Editing a nanobody against a bacterial GIY-YIG nuclease

The target is a bacterial protein of the GIY-YIG nuclease family, possibly a single domain of it. The site combines an exposed run of strand residues with neighboring helices and a proline-rich loop.

Target sequence: MSSWFLYLVRTERGALYTGVSTDVQRRLEQHDSGRGAKSLRGAGALRLAFCAEVGERARALSLEARVKRLGKAQKERLVAAQPPPDGLNELLEELSGHRGAASRSADEESS

Starting nanobody: EVQLVESGGGVVQPGGSLRLSCVASRIDYRLMTIAWYRQTPGNQRDWLATISLDGDTGYADSVKGRFTVSRDNAKNTVYLQMNSLRPEDTALYYCRDLVKNYWGQGTLVTVSS

The predicted pose of the binder on its target:
Amino acid sequence: MSSWFLYLVRTERGALYTGVSTDVQRRLEQHDSGRGAKSLRGAGALRLAFCAEVGERARALSLEARVKRLGKAQKERLVAAQPPPDGLNELLEELSGHRGAASRSADEESS
Amino acid sequence: EVQLVESGGGVVQPGGSLRLSCVASRIDYRLMTIAWYRQTPGNQRDWLATISLDGDTGYADSVKGRFTVSRDNAKNTVYLQMNSLRPEDTALYYCRDLVKNYWGQGTLVTVSS
């Protein structure tokens, strides 16, 4: 029974790409041989920026989707924080809630 | 096969300091993302700190401000500097490479007078 990992890699141009795998080293090697993600082909040297064991496949896919929706600055904050696997949900809520905190209650016209 | 090797454990008085080291058993394996854990008898391993290849770090609240994880990539070594040690820090300390899921054998830290 293999555990799933969430990872981010940085390209030479500085972009952060999000993936999940049961074997991160093999996945990184697949990219180096041209058999990895299409978006990473031609991206130059890759550097692993974040890696966390996240357990079940369903959780890994859910976290991957949430991280992929983050903007570049929010991904950089995740990488800089190096959260533990059980801190990912809290951090992602903070990053997403920060964007939602700008909701306009006062911008609705006065009654 | 690659194994990680911890060293630097020992007996120290409360308030003391220790520095742990983590290396690979094979000279040709570069350490990637390294995490430190500790384990007391009858309990699961608790995450303490992580350091990425680029040097970004994260810490558990229980050790933040007292423990510092660092790396020297020229020596292919990761360190855990432990300051202001307390009796509750007594445990077996492990390093783990998260990319290949490699663990070390553990090094014992005992904090007692």

Residues are numbered sequentially along each chain, without an antibody numbering scheme. Every structure and outcome here is a model's prediction, not an experimental measurement. Each variant makes one edit to the nanobody and is compared with the baseline, the best design so far.

The first variant is R96H, in CDR3, where the arginine forms a salt bridge with target E53. The result is a large predicted loss. The model finds no reliable pose, perhaps because histidine, shorter and mostly uncharged, cannot sustain that pairing.

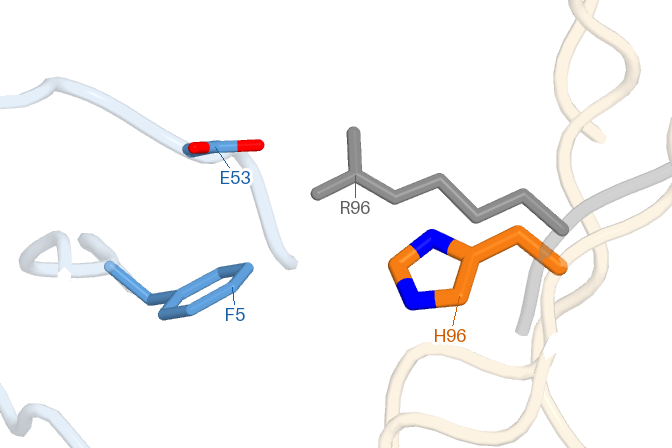
R96H near target F5 and E53, with the old side chain gray, the new one orange and target residues blue. Throughout, dashed lines are the polar contacts of just the one model drawn; only those that persist from model to model count as bonds in the text.

G58N adds a side chain to a CDR2 glycine that only grazes target A81 and Q82. This variant is far less likely to bind, by the model. Its placement is uncertain, and there may be little room beside the target loop.

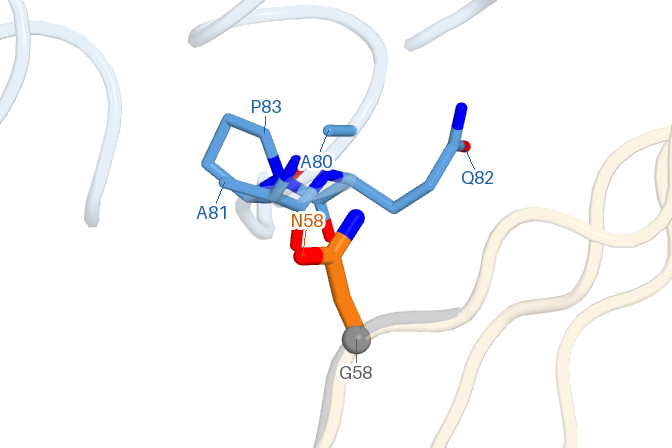
G58N laid onto the baseline pose, near target A81 and Q82.

R96S puts a small hydroxyl side chain in place of the arginine paired with target E53. Predicted affinity decreases sharply. Again no dependable pose emerges, consistent with a need for arginine's charge and reach.

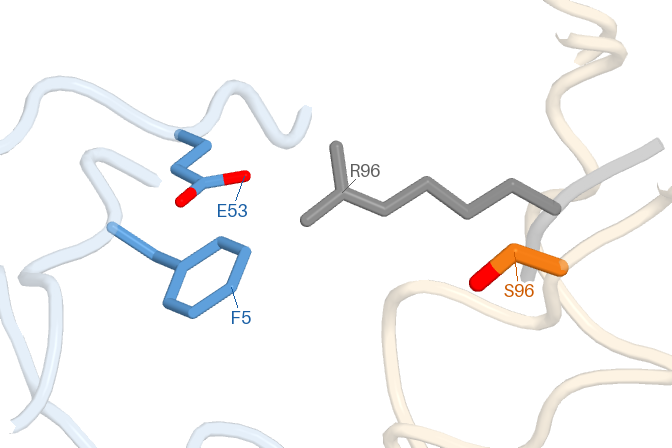
R96S near target F5 and E53.

S52Q lengthens a CDR2 serine that lightly brushes target A49 and Q82. The edit is predicted to be severely damaging. The model cannot settle on a binding mode, and glutamine may be too long for the space.

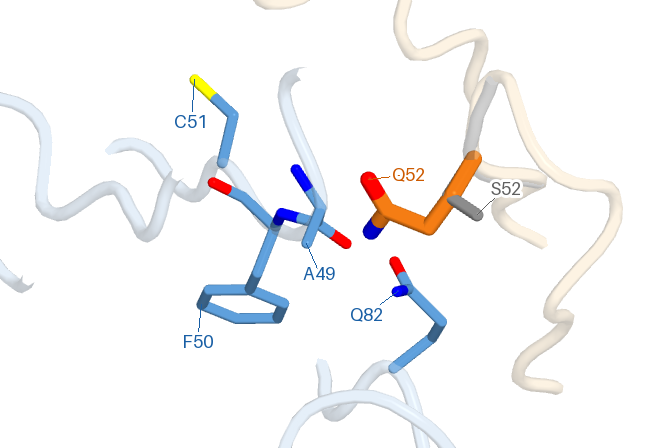
S52Q laid onto the baseline pose, near target A49 and Q82.

G58L places a hydrophobic side chain where glycine skims target A81 and Q82. A large predicted loss follows, with no trustworthy pose. Since a polar side chain fares as badly, bulk is a likelier cause than polarity.

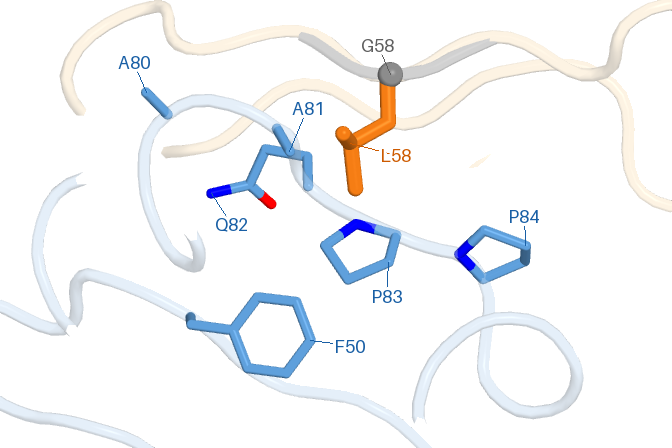
G58L laid onto the baseline pose, near target A81, Q82 and P84.

S52N gives the serine beside target A49 and Q82 an amide one carbon shorter than glutamine. Predicted affinity increases, and this variant becomes the baseline. N52 hydrogen-bonds to the backbone of target A49 and packs against A49 and Q82, while nanobody M32 gains contact with target L48. Asparagine seems to have the length needed to meet the strand's backbone without crowding it.

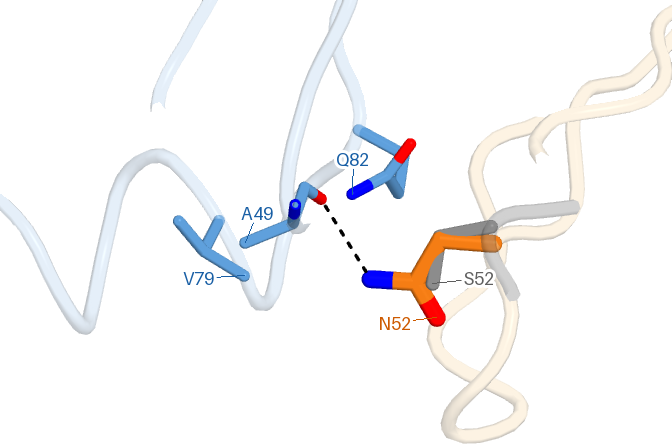
S52N near target A49, V79 and Q82.

G58S makes a small addition to the glycine next to target A81 and Q82. By the model, binding becomes much less likely. S58 hydrogen-bonds to the backbone of target Q82, but the pose shifts. Nanobody Y37 and W47 gain contacts, while N52 loses target Q82, D56 loses target V79 and M32 loses target L48. The new bond apparently comes at the expense of the surrounding fit.

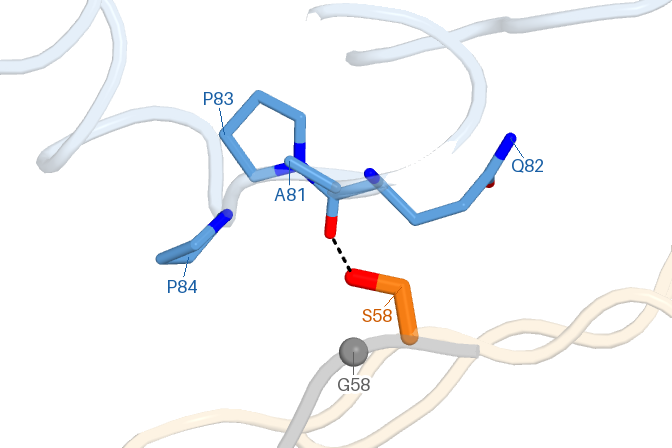
G58S near target A81, Q82, P83 and P84.

D56I replaces a CDR2 aspartate that lies against target V79, A80 and Q82. This brings a predicted loss. Isoleucine keeps only the A80 contact, and nanobody M32 loses target L48. Despite the nonpolar neighbors, a branched hydrophobic side chain seems to fit this helix end less well.

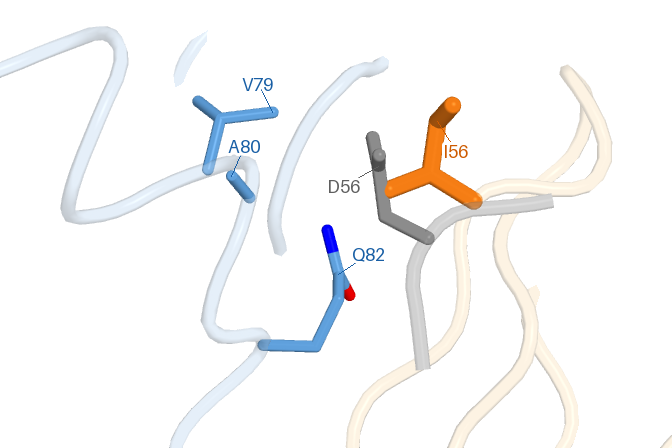
D56I near target V79, A80 and Q82.

R96H returns, now alongside N52, at the arginine that still pairs with target E53. Predicted affinity decreases. This time the complex can be modelled, and histidine makes no lasting target contact, which points to the missing salt bridge as the cost.

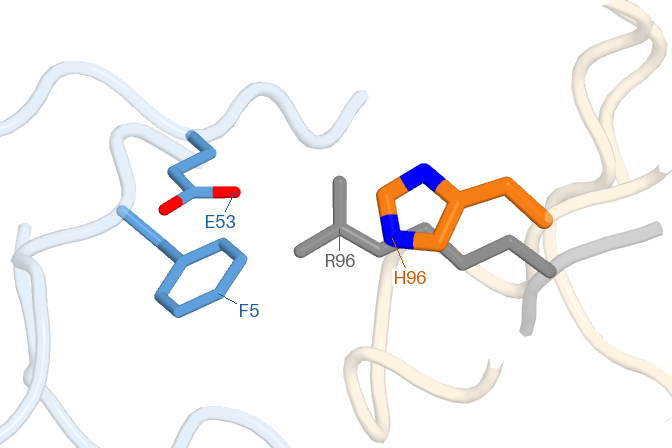
R96H in the N52 background, near target F5 and E53.

L31F enlarges a CDR1 leucine that has no steady contact with the target. The edit is predicted to be advantageous and is carried forward with S52N. F31 packs against target L28, L46 and L48, although nanobody M32 loses its L48 contact. The ring probably covers a hydrophobic patch between helix and strand that leucine leaves open.

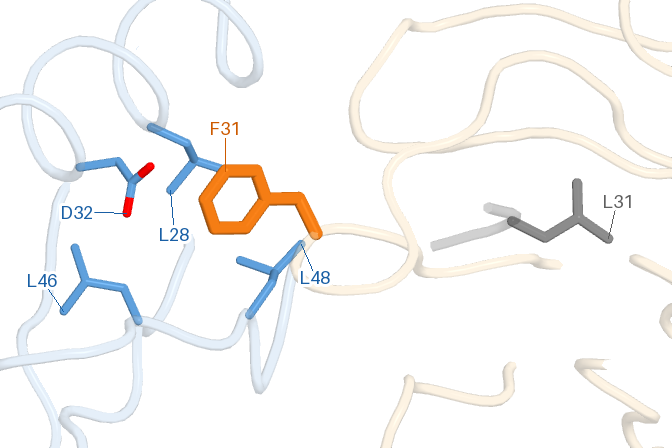
L31F, with the old binder laid onto the new pose, near target L28, D32, L46 and L48.

R96Q swaps the partner of target E53 for a long, neutral polar residue. The variant is less likely to bind, by the model. Glutamine makes no persistent target contact, so hydrogen-bonding ability alone does not appear to replace arginine.

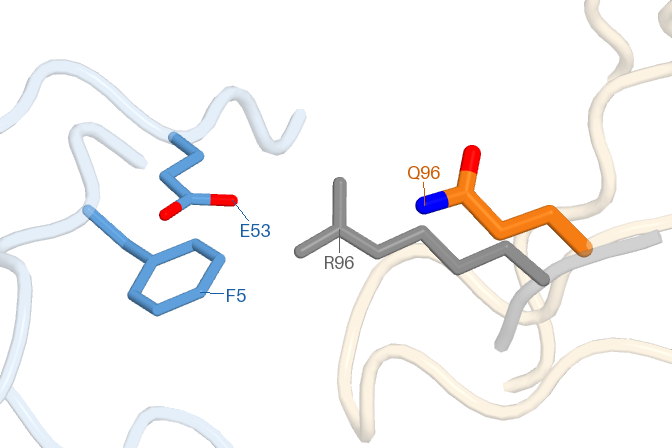
R96Q near target F5 and E53.

G58S comes up again with F31 in place, the glycine still just grazing target A81 and Q82. The outcome is a predicted loss. Serine again bonds to the target Q82 backbone, and nanobody R30, Y37 and W47 gain contacts, but N52 loses target Q82 and D56 loses target V79 and A80. Even a small side chain here seems to disturb how CDR2 sits.

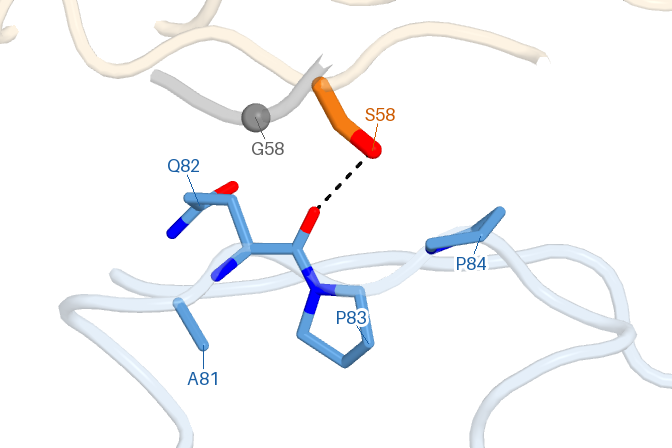
G58S in the F31 background, near target A81, Q82, P83 and P84.

D54S removes a CDR2 charge that forms a salt bridge with target R47. The edit is predicted to be tolerated, with no real change, and the baseline keeps D54. Serine makes no stable target contact. This bridge evidently adds little, perhaps because water competes for its charges.

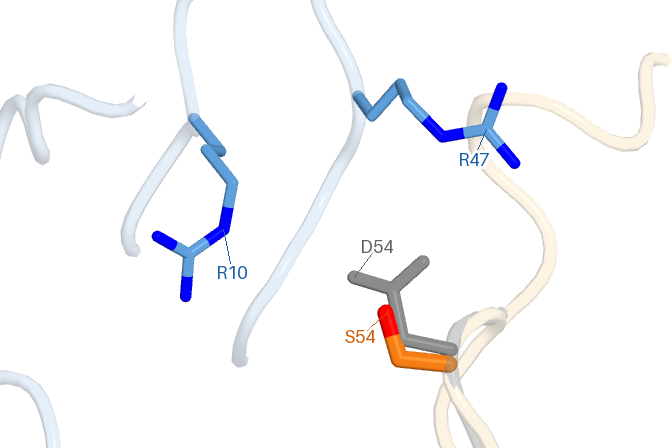
D54S near target R10 and R47.

N52I replaces the asparagine that bonds to the target A49 backbone and packs against Q82. Predicted affinity decreases. Isoleucine touches A49 but cannot hydrogen-bond through its side chain, and nanobody D56 loses target V79 and A80. A new backbone bond between nanobody V99 and target Q25 does not compensate, suggesting that position 52 needs polarity as well as a suitable size.

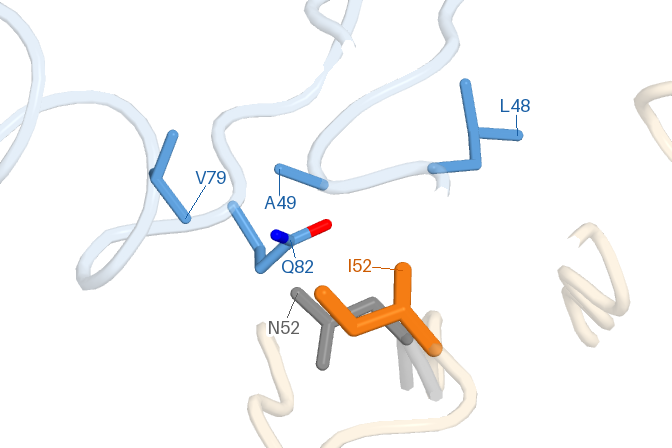
N52I near target L48, A49, V79 and Q82.

T33I exchanges a hydroxyl for an ethyl group on a CDR1 threonine in faint contact with target L48 and Q82. It yields a predicted gain and joins the baseline. I33 packs against target L48 and F50, probably extending the hydrophobic cover begun by F31. Nanobody R26 and R30 also gain hydrogen bonds, to target Q25 and the L46 backbone, though nanobody D28 comes close to the like-charged target D32.

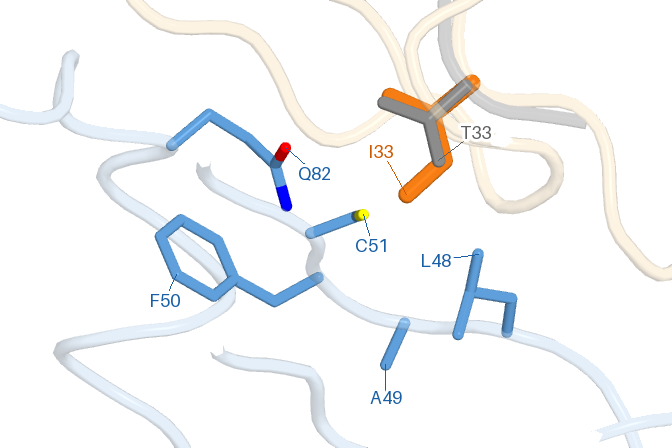
T33I near target L48, A49, F50 and Q82.

D54E lengthens the aspartate, which now forms salt bridges with both target R10 and R47. Predicted affinity stays about the same, so the edit is not kept. Glutamate pairs only with R10. As with serine, changing these charge pairs seems to matter little.

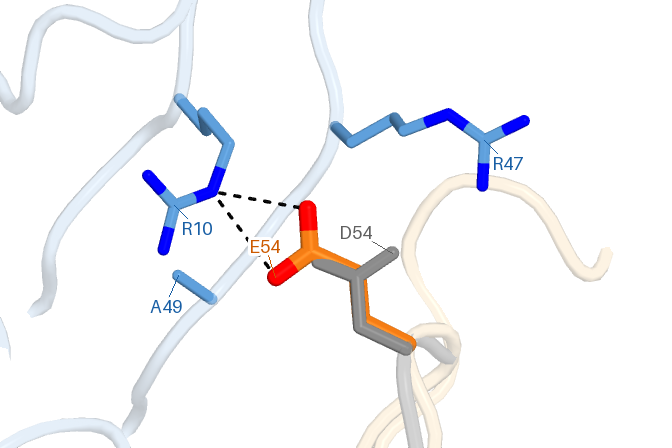
D54E near target R10, R47 and A49.

L98Y puts an aromatic ring on the CDR3 position that packs against target C51. By the model, the variant is about as likely to bind, and the baseline stands. Tyrosine keeps C51 and reaches target P85, but nanobody R26 and R30 lose hydrogen bonds to target Q25 and L46. These changes may cancel out.

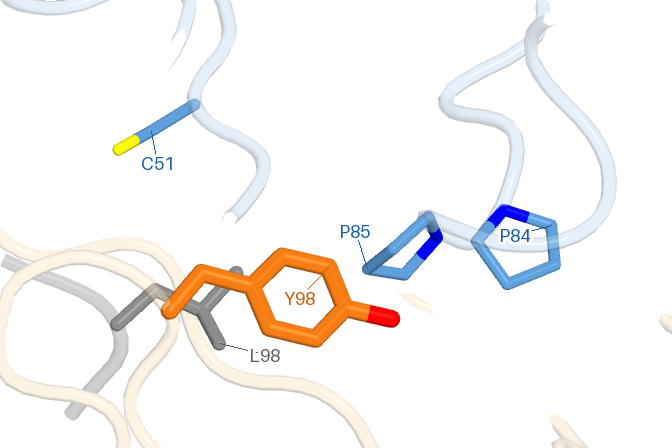
L98Y near target C51, P84 and P85.

F31W enlarges the ring that now rests on target L28, D32, L46 and R47. It is predicted to be tolerated without benefit and is not adopted. Tryptophan also reaches target Q25, E29 and L48 and hydrogen-bonds to the L46 backbone, while nanobody R30 loses its own bond there and its packing on target R47. The wider footprint may simply trade one set of contacts for another.

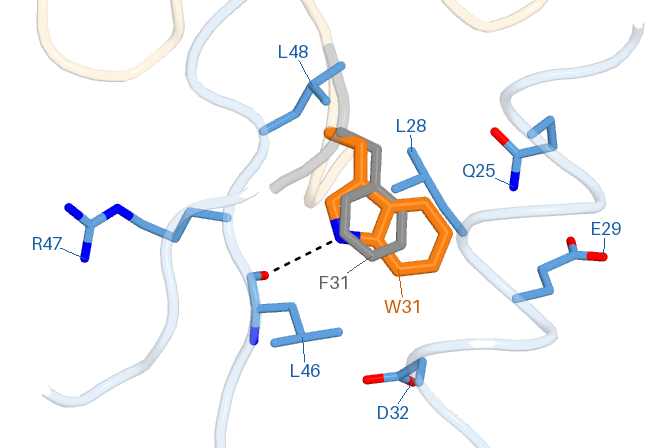
F31W near target Q25, L28, D32, L46, R47 and L48.

The best design is L31F + T33I + S52N, a large predicted gain over the start, with a confidently modelled interface.

Final nanobody: EVQLVESGGGVVQPGGSLRLSCVASRIDYRFMIIAWYRQTPGNQRDWLATINLDGDTGYADSVKGRFTVSRDNAKNTVYLQMNSLRPEDTALYYCRDLVKNYWGQGTLVTVSS

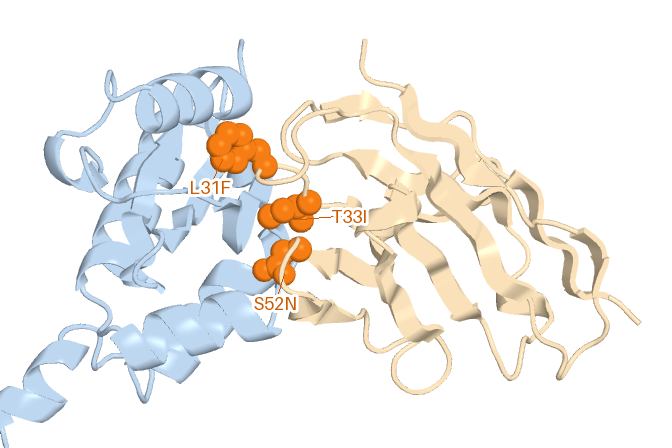
The final complex, with the target pale blue, the nanobody pale orange and the changed side chains as orange spheres.

Against this target, the predictions favor hydrophobic cover from CDR1, flanked by well-placed polar contacts. Nanobody position 31 suits an aromatic ring near target L28 and L46, with phenylalanine sufficient, and position 33 suits isoleucine against target L48 and F50. Position 52 favors asparagine, which bonds to the target A49 backbone, and position 96 favors arginine paired with target E53. Aspartate fares better than isoleucine at 56, while positions 54 and 98 accept the alternatives tried.

The predictions argue against replacing nanobody R96, putting glutamine or isoleucine at 52, or adding a side chain to G58, where even serine is costly. In these models, a new contact tends to help when the neighboring contacts largely survive it.